User: The target is a transcriptional regulator from Bacteroidota.

Target sequence: MEAITPNEEQVMQLLWQLEKALIRDILNLLPDPKPPYTTLASIIKQLENKGYVNHKSYGKTNEYFPLISKSQYQSKSLNKLVKNYFDGSAQNMLSFMVKENKISDQDIQELQKLIENFNKPEES

Starting minibinder sequence: MSRKERNERLIRILEILMERADEAFYELVREREGDASEEEIEREAREDAREFKSEMRFLIEELQ

Backbone model:
Amino acid sequence: MEAITPNEEQVMQLLWQLEKALIRDILNLLPDPKPPYTTLASIIKQLENKGYVNHKSYGKTNEYFPLISKSQYQSKSLNKLVKNYFDGSAQNMLSFMVKENKISDQDIQELQKLIENFNKPEES
Amino acid sequence: MSRKERNERLIRILEILMERADEAFYELVREREGDASEEEIEREAREDAREFKSEMRFLIEELQ
């Protein structure tokens, strides 16, 4: 999945908050000084090209919504760290990180499940 | 144990992981890149630790 810039992430955070939005809705929530409307539209277009956002048309107006949930976005970053340092094992990561804190095996297992479910949205 | 009590316990553990992150990632980067300069090791570890902490904060929010 293609990385996004800090400006693009700022927009994604607003879209996750709004769930669906016109460009003007996003512009109104951005801090002052606000970017020009066309600059925001370009950022949203880049997010669309990268597969983070799509739109639905209502006449002349486009309503934008995220294609990637906030949890899906965050879990991809954690997976990268686990892969790079712990061979893809969340258990190895947790064991390394907590070894001096005497955390119970049951708590480690619950955290492992939380982390693994973080990577997988569930519908059932 | 109630779901709230379980979540509060897990949150405390996640906070411990965040408190330890800077030291842990320094150790991990140094072990993997022992030939790198101290400045490069510290920079890389700081970046990875920051990312890790962000992920842990998100998990804490999910439990709250």

Advisor: All structures and binding effects here are computational predictions, not experimental measurements.

User: The first step changes the binder with L28S, R32L and D48N. L28 touches target Y85, F86 and F96, while R32 and D48 hydrogen-bond to the target's N84 backbone and Y85, respectively. Is binding impaired?

Advisor: Yes, predicted binding is impaired, so the starting sequence remains the working design. No reliable pose emerges, but serine may be too small and polar for that aromatic patch.

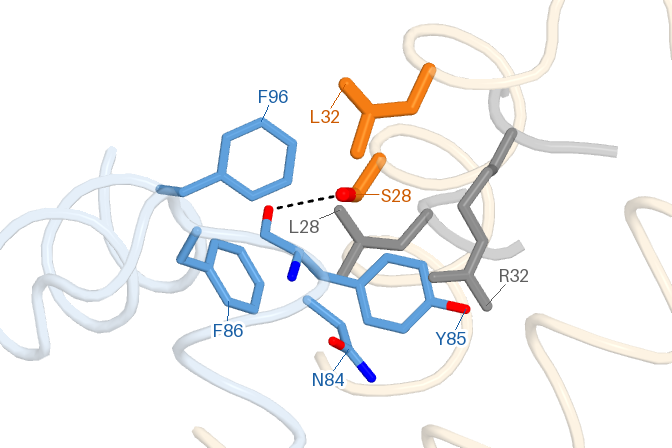
L28S and R32L, with old side chains gray, new ones orange, and target N84, Y85, F86 and F96 blue. Dashes in these pictures mark polar contacts in a single prediction; a bond that most other predictions lack is treated as absent in the text.

User: Binder R20 hydrogen-bonds to the target's M97 backbone, R32 to its N84 backbone, and F58 touches its K70, Q74 and F118. Do R20N, R32I and F58G make a weaker binder?

Advisor: Yes, it is predicted to be weaker. Its placement is uncertain, though glycine removes a packing ring and may loosen the second helix.

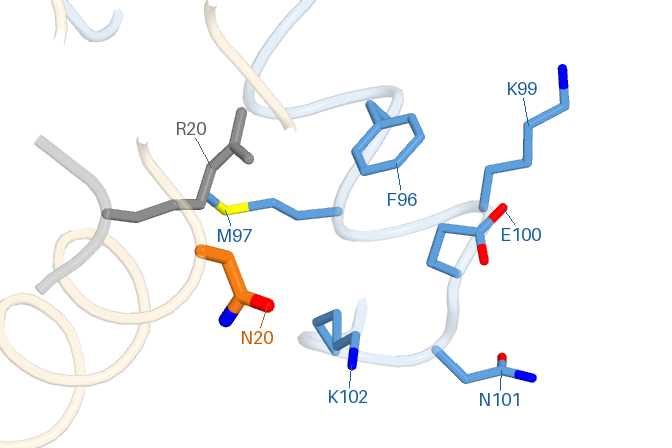
R20N near target M97, K99 and N101.

User: Binder A21 grazes target M97, and F25 rests on target L81 and Y85. Is binding worse after A21S and F25W?

Advisor: Yes, modelled binding is far worse. There is no dependable pose, so crowding by the larger tryptophan is only a guess.

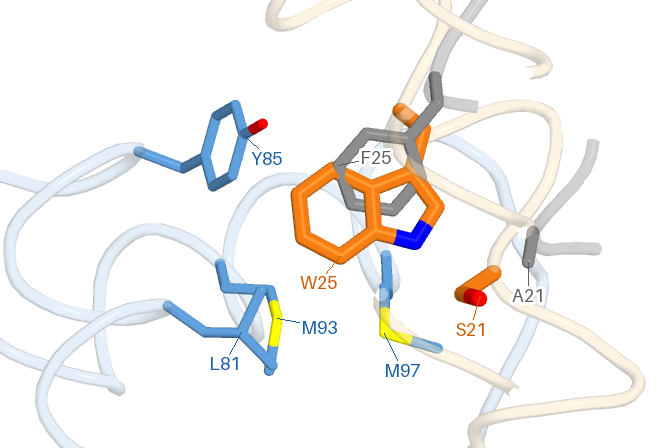
F25W and A21S near target L81, Y85, M93 and M97.

User: Binder L10 touches target E110 and L111, and R32 meets target N84 and Y85. Would L10V and R32Y disrupt binding?

Advisor: Yes, binding is predicted to suffer. The complex is too uncertain for contacts to explain why.

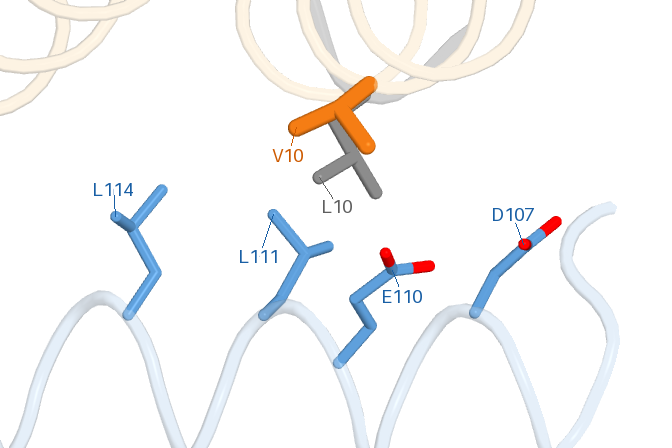
L10V near target D107, E110, L111 and L114.

User: Binder E55 lies against target Q74, S77 and L78, and R32 against target N84 and Y85. Do R32K and E55I improve complementarity?

Advisor: Yes, predicted binding improves greatly, and both enter the working design. K32 keeps arginine's contacts, and I55 sits on target S77 and L78. Binder S54 gains a hydrogen bond to target Q74, and binder E61 a salt bridge to target K70. Replacing a charge beside the target's hydrophobic L78 plausibly helps, though neither change is isolated.

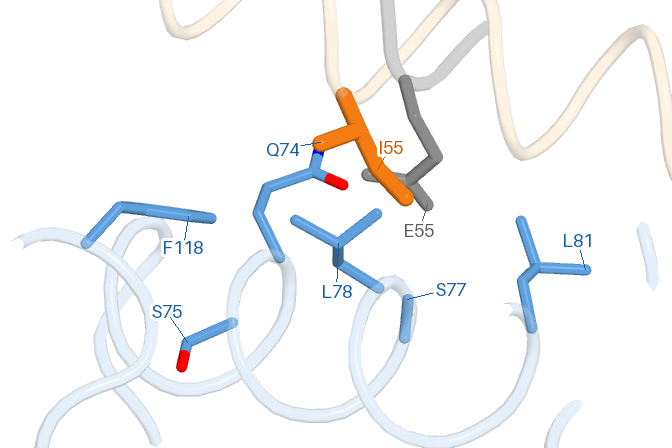
E55I near target Q74, S77, L78 and L81.

User: Binder F25 covers target L81 and Y85, and L28 meets target Y85, F86 and F96. What happens to affinity with F25V and L28V?

Advisor: Computed affinity falls sharply. V28 keeps the same partners, but V25 only brushes target M97, suggesting valine is too short to replace the ring.

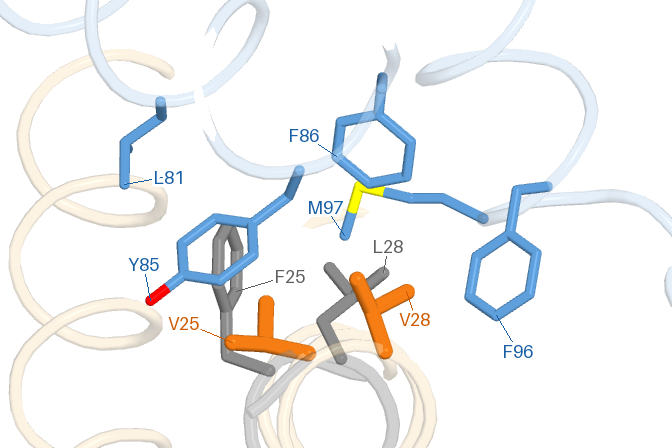
L28V and F25V near target L81, Y85, F86 and F96.

User: Binder L10 contacts target E110 and L111, L17 target M97, and F25 target L81 and Y85. Do L10Y, L17F and F25V impair binding?

Advisor: Yes, severely in the prediction, with no trustworthy pose. Losing the F25 ring again is a possible cause, as is crowding by the new aromatics.

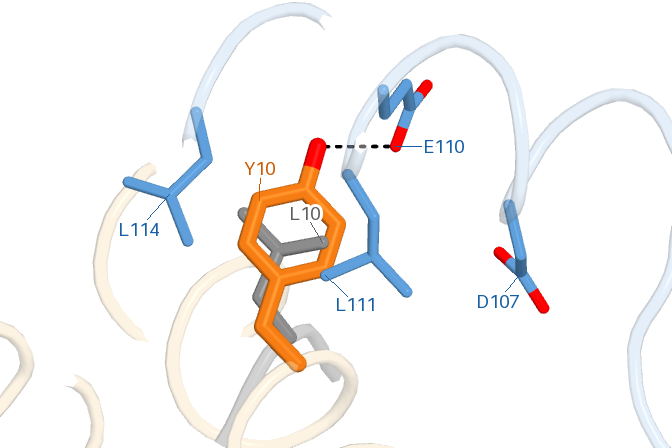
L10Y near target D107, E110 and L111.

User: Binder L59 touches target F118, and E61 pairs with target K70. Do L59S and E61Q weaken the binder?

Advisor: Yes, it is expected to be much weaker. S59 still reaches target F118, but Q61 loses the salt bridge, and binder E51 leaves target S77 and L81. Reduced hydrophobic burial and lost charge pairing may both matter.

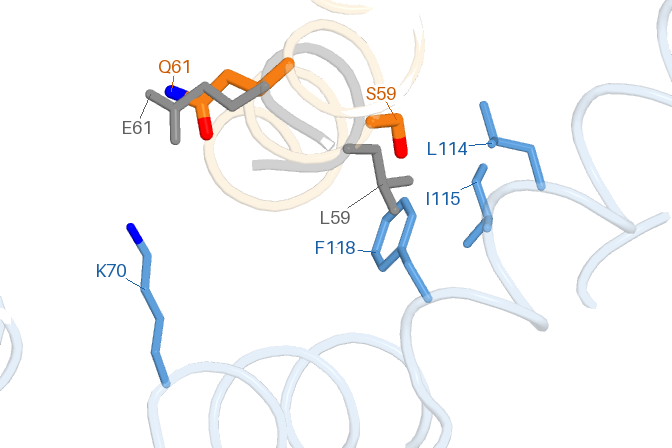
L59S and E61Q near target K70, L114 and F118.

User: Binder V29, K32 and D48 all touch target Y85. Do V29S, K32T and D48W give a worse binder than the working design?

Advisor: Yes, predicted binding is much worse. S29 loses steady contact. T32 and W48 still touch target Y85, but the hydrogen bonds to it and to the target's N84 backbone vanish. Packing alone may not satisfy this patch.

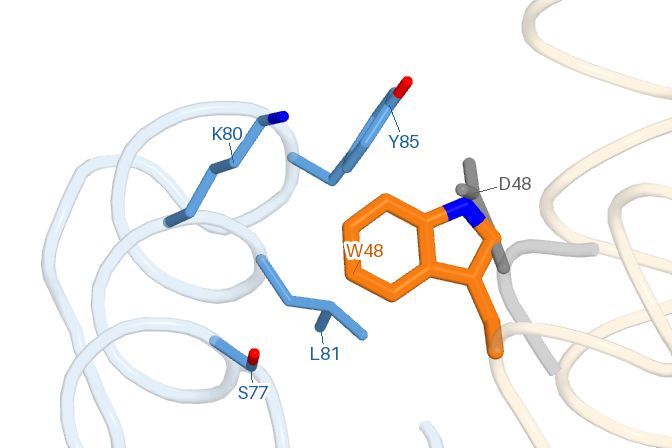
D48W near target L81 and Y85.

User: Binder D48 touches target L81 and hydrogen-bonds to target Y85, while F58 lies on target K70, S71, Q74 and F118. Would D48F and F58Q disrupt binding?

Advisor: Yes, modelled binding is badly disrupted. F48 keeps the packing without the hydrogen bond, and binder F25 and V29 lose target Y85. Q58 hydrogen-bonds to target Q74 and touches target F118, but probably covers less surface than a ring.

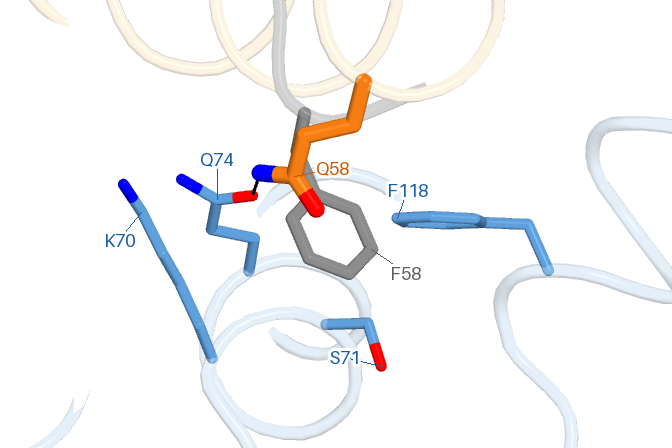
F58Q near target K70, S71, Q74 and F118.

User: Binder R6 pairs with target E110, A24 touches target M97, and S54 hydrogen-bonds to target Q74. Do R6K, A24E and S54Y improve complementarity?

Advisor: No, predicted binding worsens. K6 keeps the salt bridge, E24 adds one to target K99, and Y54 trades the hydrogen bond for packing against target E9 and Q13. That trade, or placing a charge against target F96 and M97, may outweigh the gains.

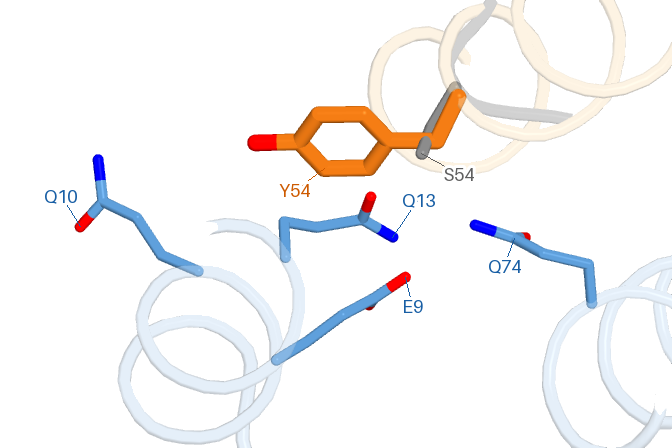
S54Y near target E9, Q13 and Q74.

User: Binder E51 hydrogen-bonds to target S77 and touches target L81, F58 meets target K70, S71, Q74 and F118, and E62 has no stable partner. How does affinity respond to E51I, F58Y and E62Q?

Advisor: Predicted affinity rises, and all three join the working design. I51 keeps only target L81, Y58 retains the ring's partners, and Q62 stays free. Binder R50 and S54 gain contacts with target P6 and E9, respectively. Isoleucine may suit the target's L81 better than glutamate does, but the credit cannot be assigned.

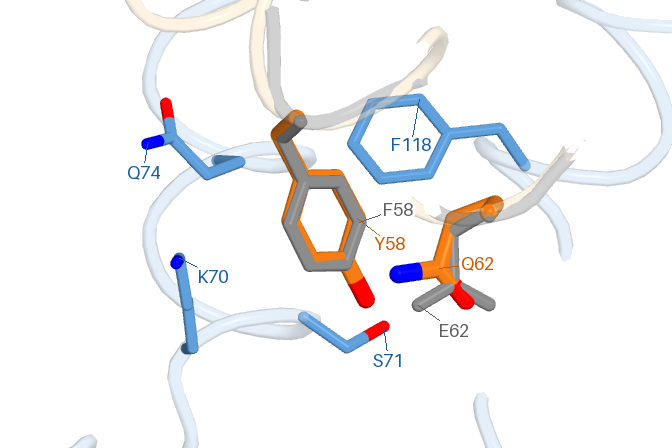
F58Y and E62Q, shown with target K70, S71, Q74 and F118.

User: Binder L14 touches target L111, F25 target L81 and Y85, and I55 target S77 and L78. Do L14Y, F25L and I55L impair binding?

Advisor: Yes, computed binding is greatly impaired. No convincing pose shows why, but these hydrophobic sites may need particular shapes.

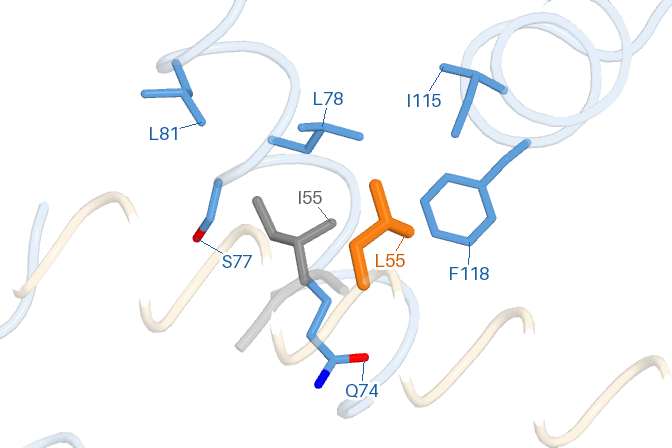
I55L near target S77, L78 and F118.

User: Binder R6 pairs with target E110, S54 hydrogen-bonds to target E9 and Q74, and I55 meets target S77 and L78. Do R6K, S54R and I55P make a weaker binder?

Advisor: Yes, far weaker by prediction. K6 and R54 form salt bridges with target E110 and E9, and P55 touches target L78 and F118. Even so, proline likely distorts the second helix.

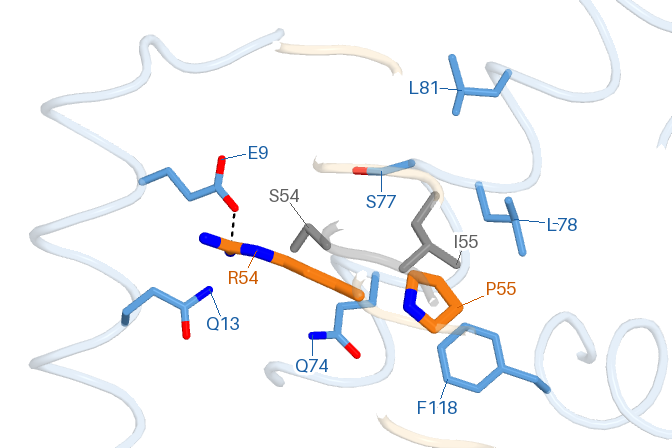
I55P and S54R near target E9, Q74, L78 and F118.

User: Binder R20 skims target M97, K99 and N101, R50 touches target P6 and pairs with target E9, and F52 rests on target L81 and M97. Is binding worse after R20L, R50K and F52M?

Advisor: Yes, it is modelled as far worse. L20 stays peripheral, K50 loses the salt bridge, and M52 additionally reaches target L78 and M93. Flexible methionine may not make up for the lost ring and charge pair.

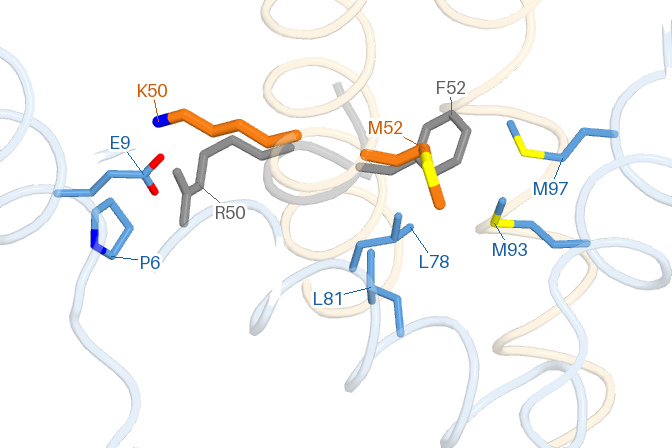
F52M and R50K near target P6, E9, L81 and M97.

User: Binder R20 makes only glancing contact, while D48 touches target L81 and hydrogen-bonds to target Y85. Would R20N and D48N disrupt binding?

Advisor: No, predicted binding is about the same, and the working design stays as it is. N20 hydrogen-bonds to the target's N101 and its M97 and V98 backbones, without evident net benefit. N48 preserves aspartate's contacts, suggesting the charge is dispensable.

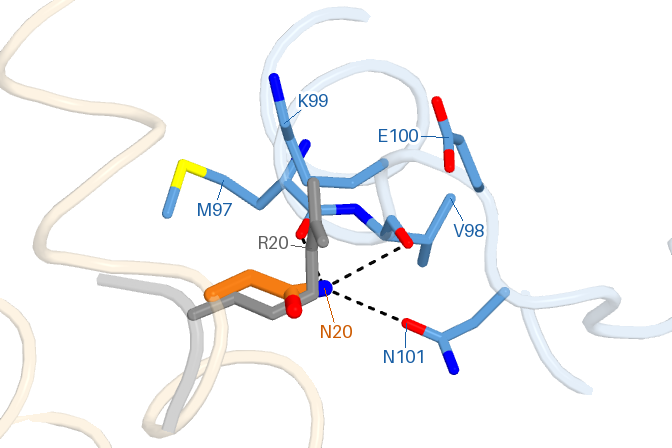
R20N near target M97, V98, K99 and N101.

User: Binder R6 pairs with target E110, I55 touches target S77 and L78, and Y58 spans target K70, S71, Q74 and F118. Do R6K, I55L and Y58Q improve the fit?

Advisor: No, computed binding worsens greatly. K6 keeps its salt bridge, and L55 meets target Q74, L78 and F118. Q58 hardly reaches the target, and binder E61 loses target K70, so the missing ring is a plausible cause.

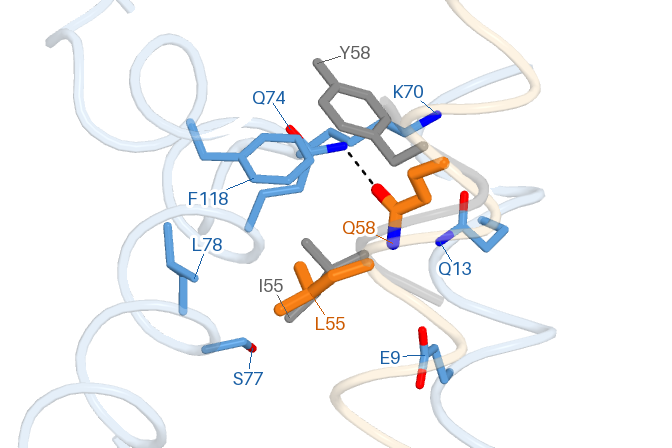
I55L and Y58Q near target K70, Q74, L78 and F118.

User: Binder A24 touches target M97, F25 covers target L81 and Y85, and E47 grazes target P6. What happens to affinity with A24F, F25I and E47F?

Advisor: Predicted affinity falls steeply. No reliable pose explains it, though it resembles the other steps that replace F25.

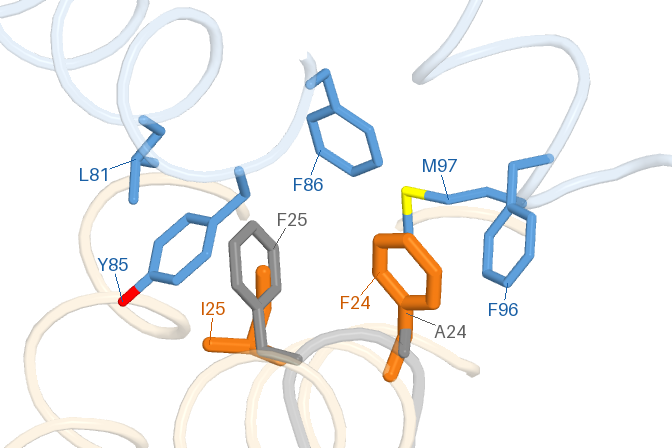
A24F and F25I near target L81, Y85, F96 and M97.

User: Which design is best overall?

Advisor: The working design carrying R32K, E51I, E55I, F58Y and E62Q, which is predicted to bind far better than the start, with a confidently modelled interface.

Final sequence: MSRKERNERLIRILEILMERADEAFYELVREKEGDASEEEIEREAREDARIFKSIMRYLIEQLQ

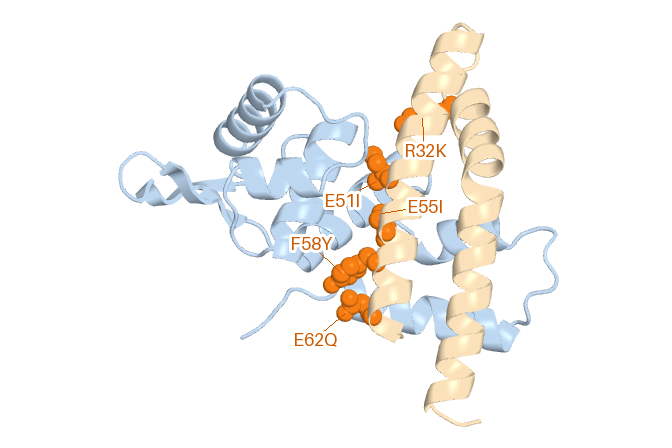
The final complex, with the target pale blue, the binder pale orange, and side chains differing from the start as orange spheres.

User: What does this target want from a binder?

Advisor: The predictions favor a hydrophobic face, with binder F25, L28, I51, F52 and I55 over target L78, L81, Y85, F86, F96 and M97. Binder L10, I13 and L14 cover target L111, while L59 and an aromatic ring at 58 meet target F118.

Around it, they favor lysine at binder 32 for the target's N84 backbone, aspartate or asparagine at 48 for target Y85, and serine at 54 for target E9 and Q74. Binder R6, R9, R50 and E61 supply opposite charges for target E110, D107, E9 and K70.

They disfavor replacing binder F25, shrinking L28, removing the ring at 58, adding bulk at 48 or putting proline at 55. Because the changes come in groups, each preference remains an inference.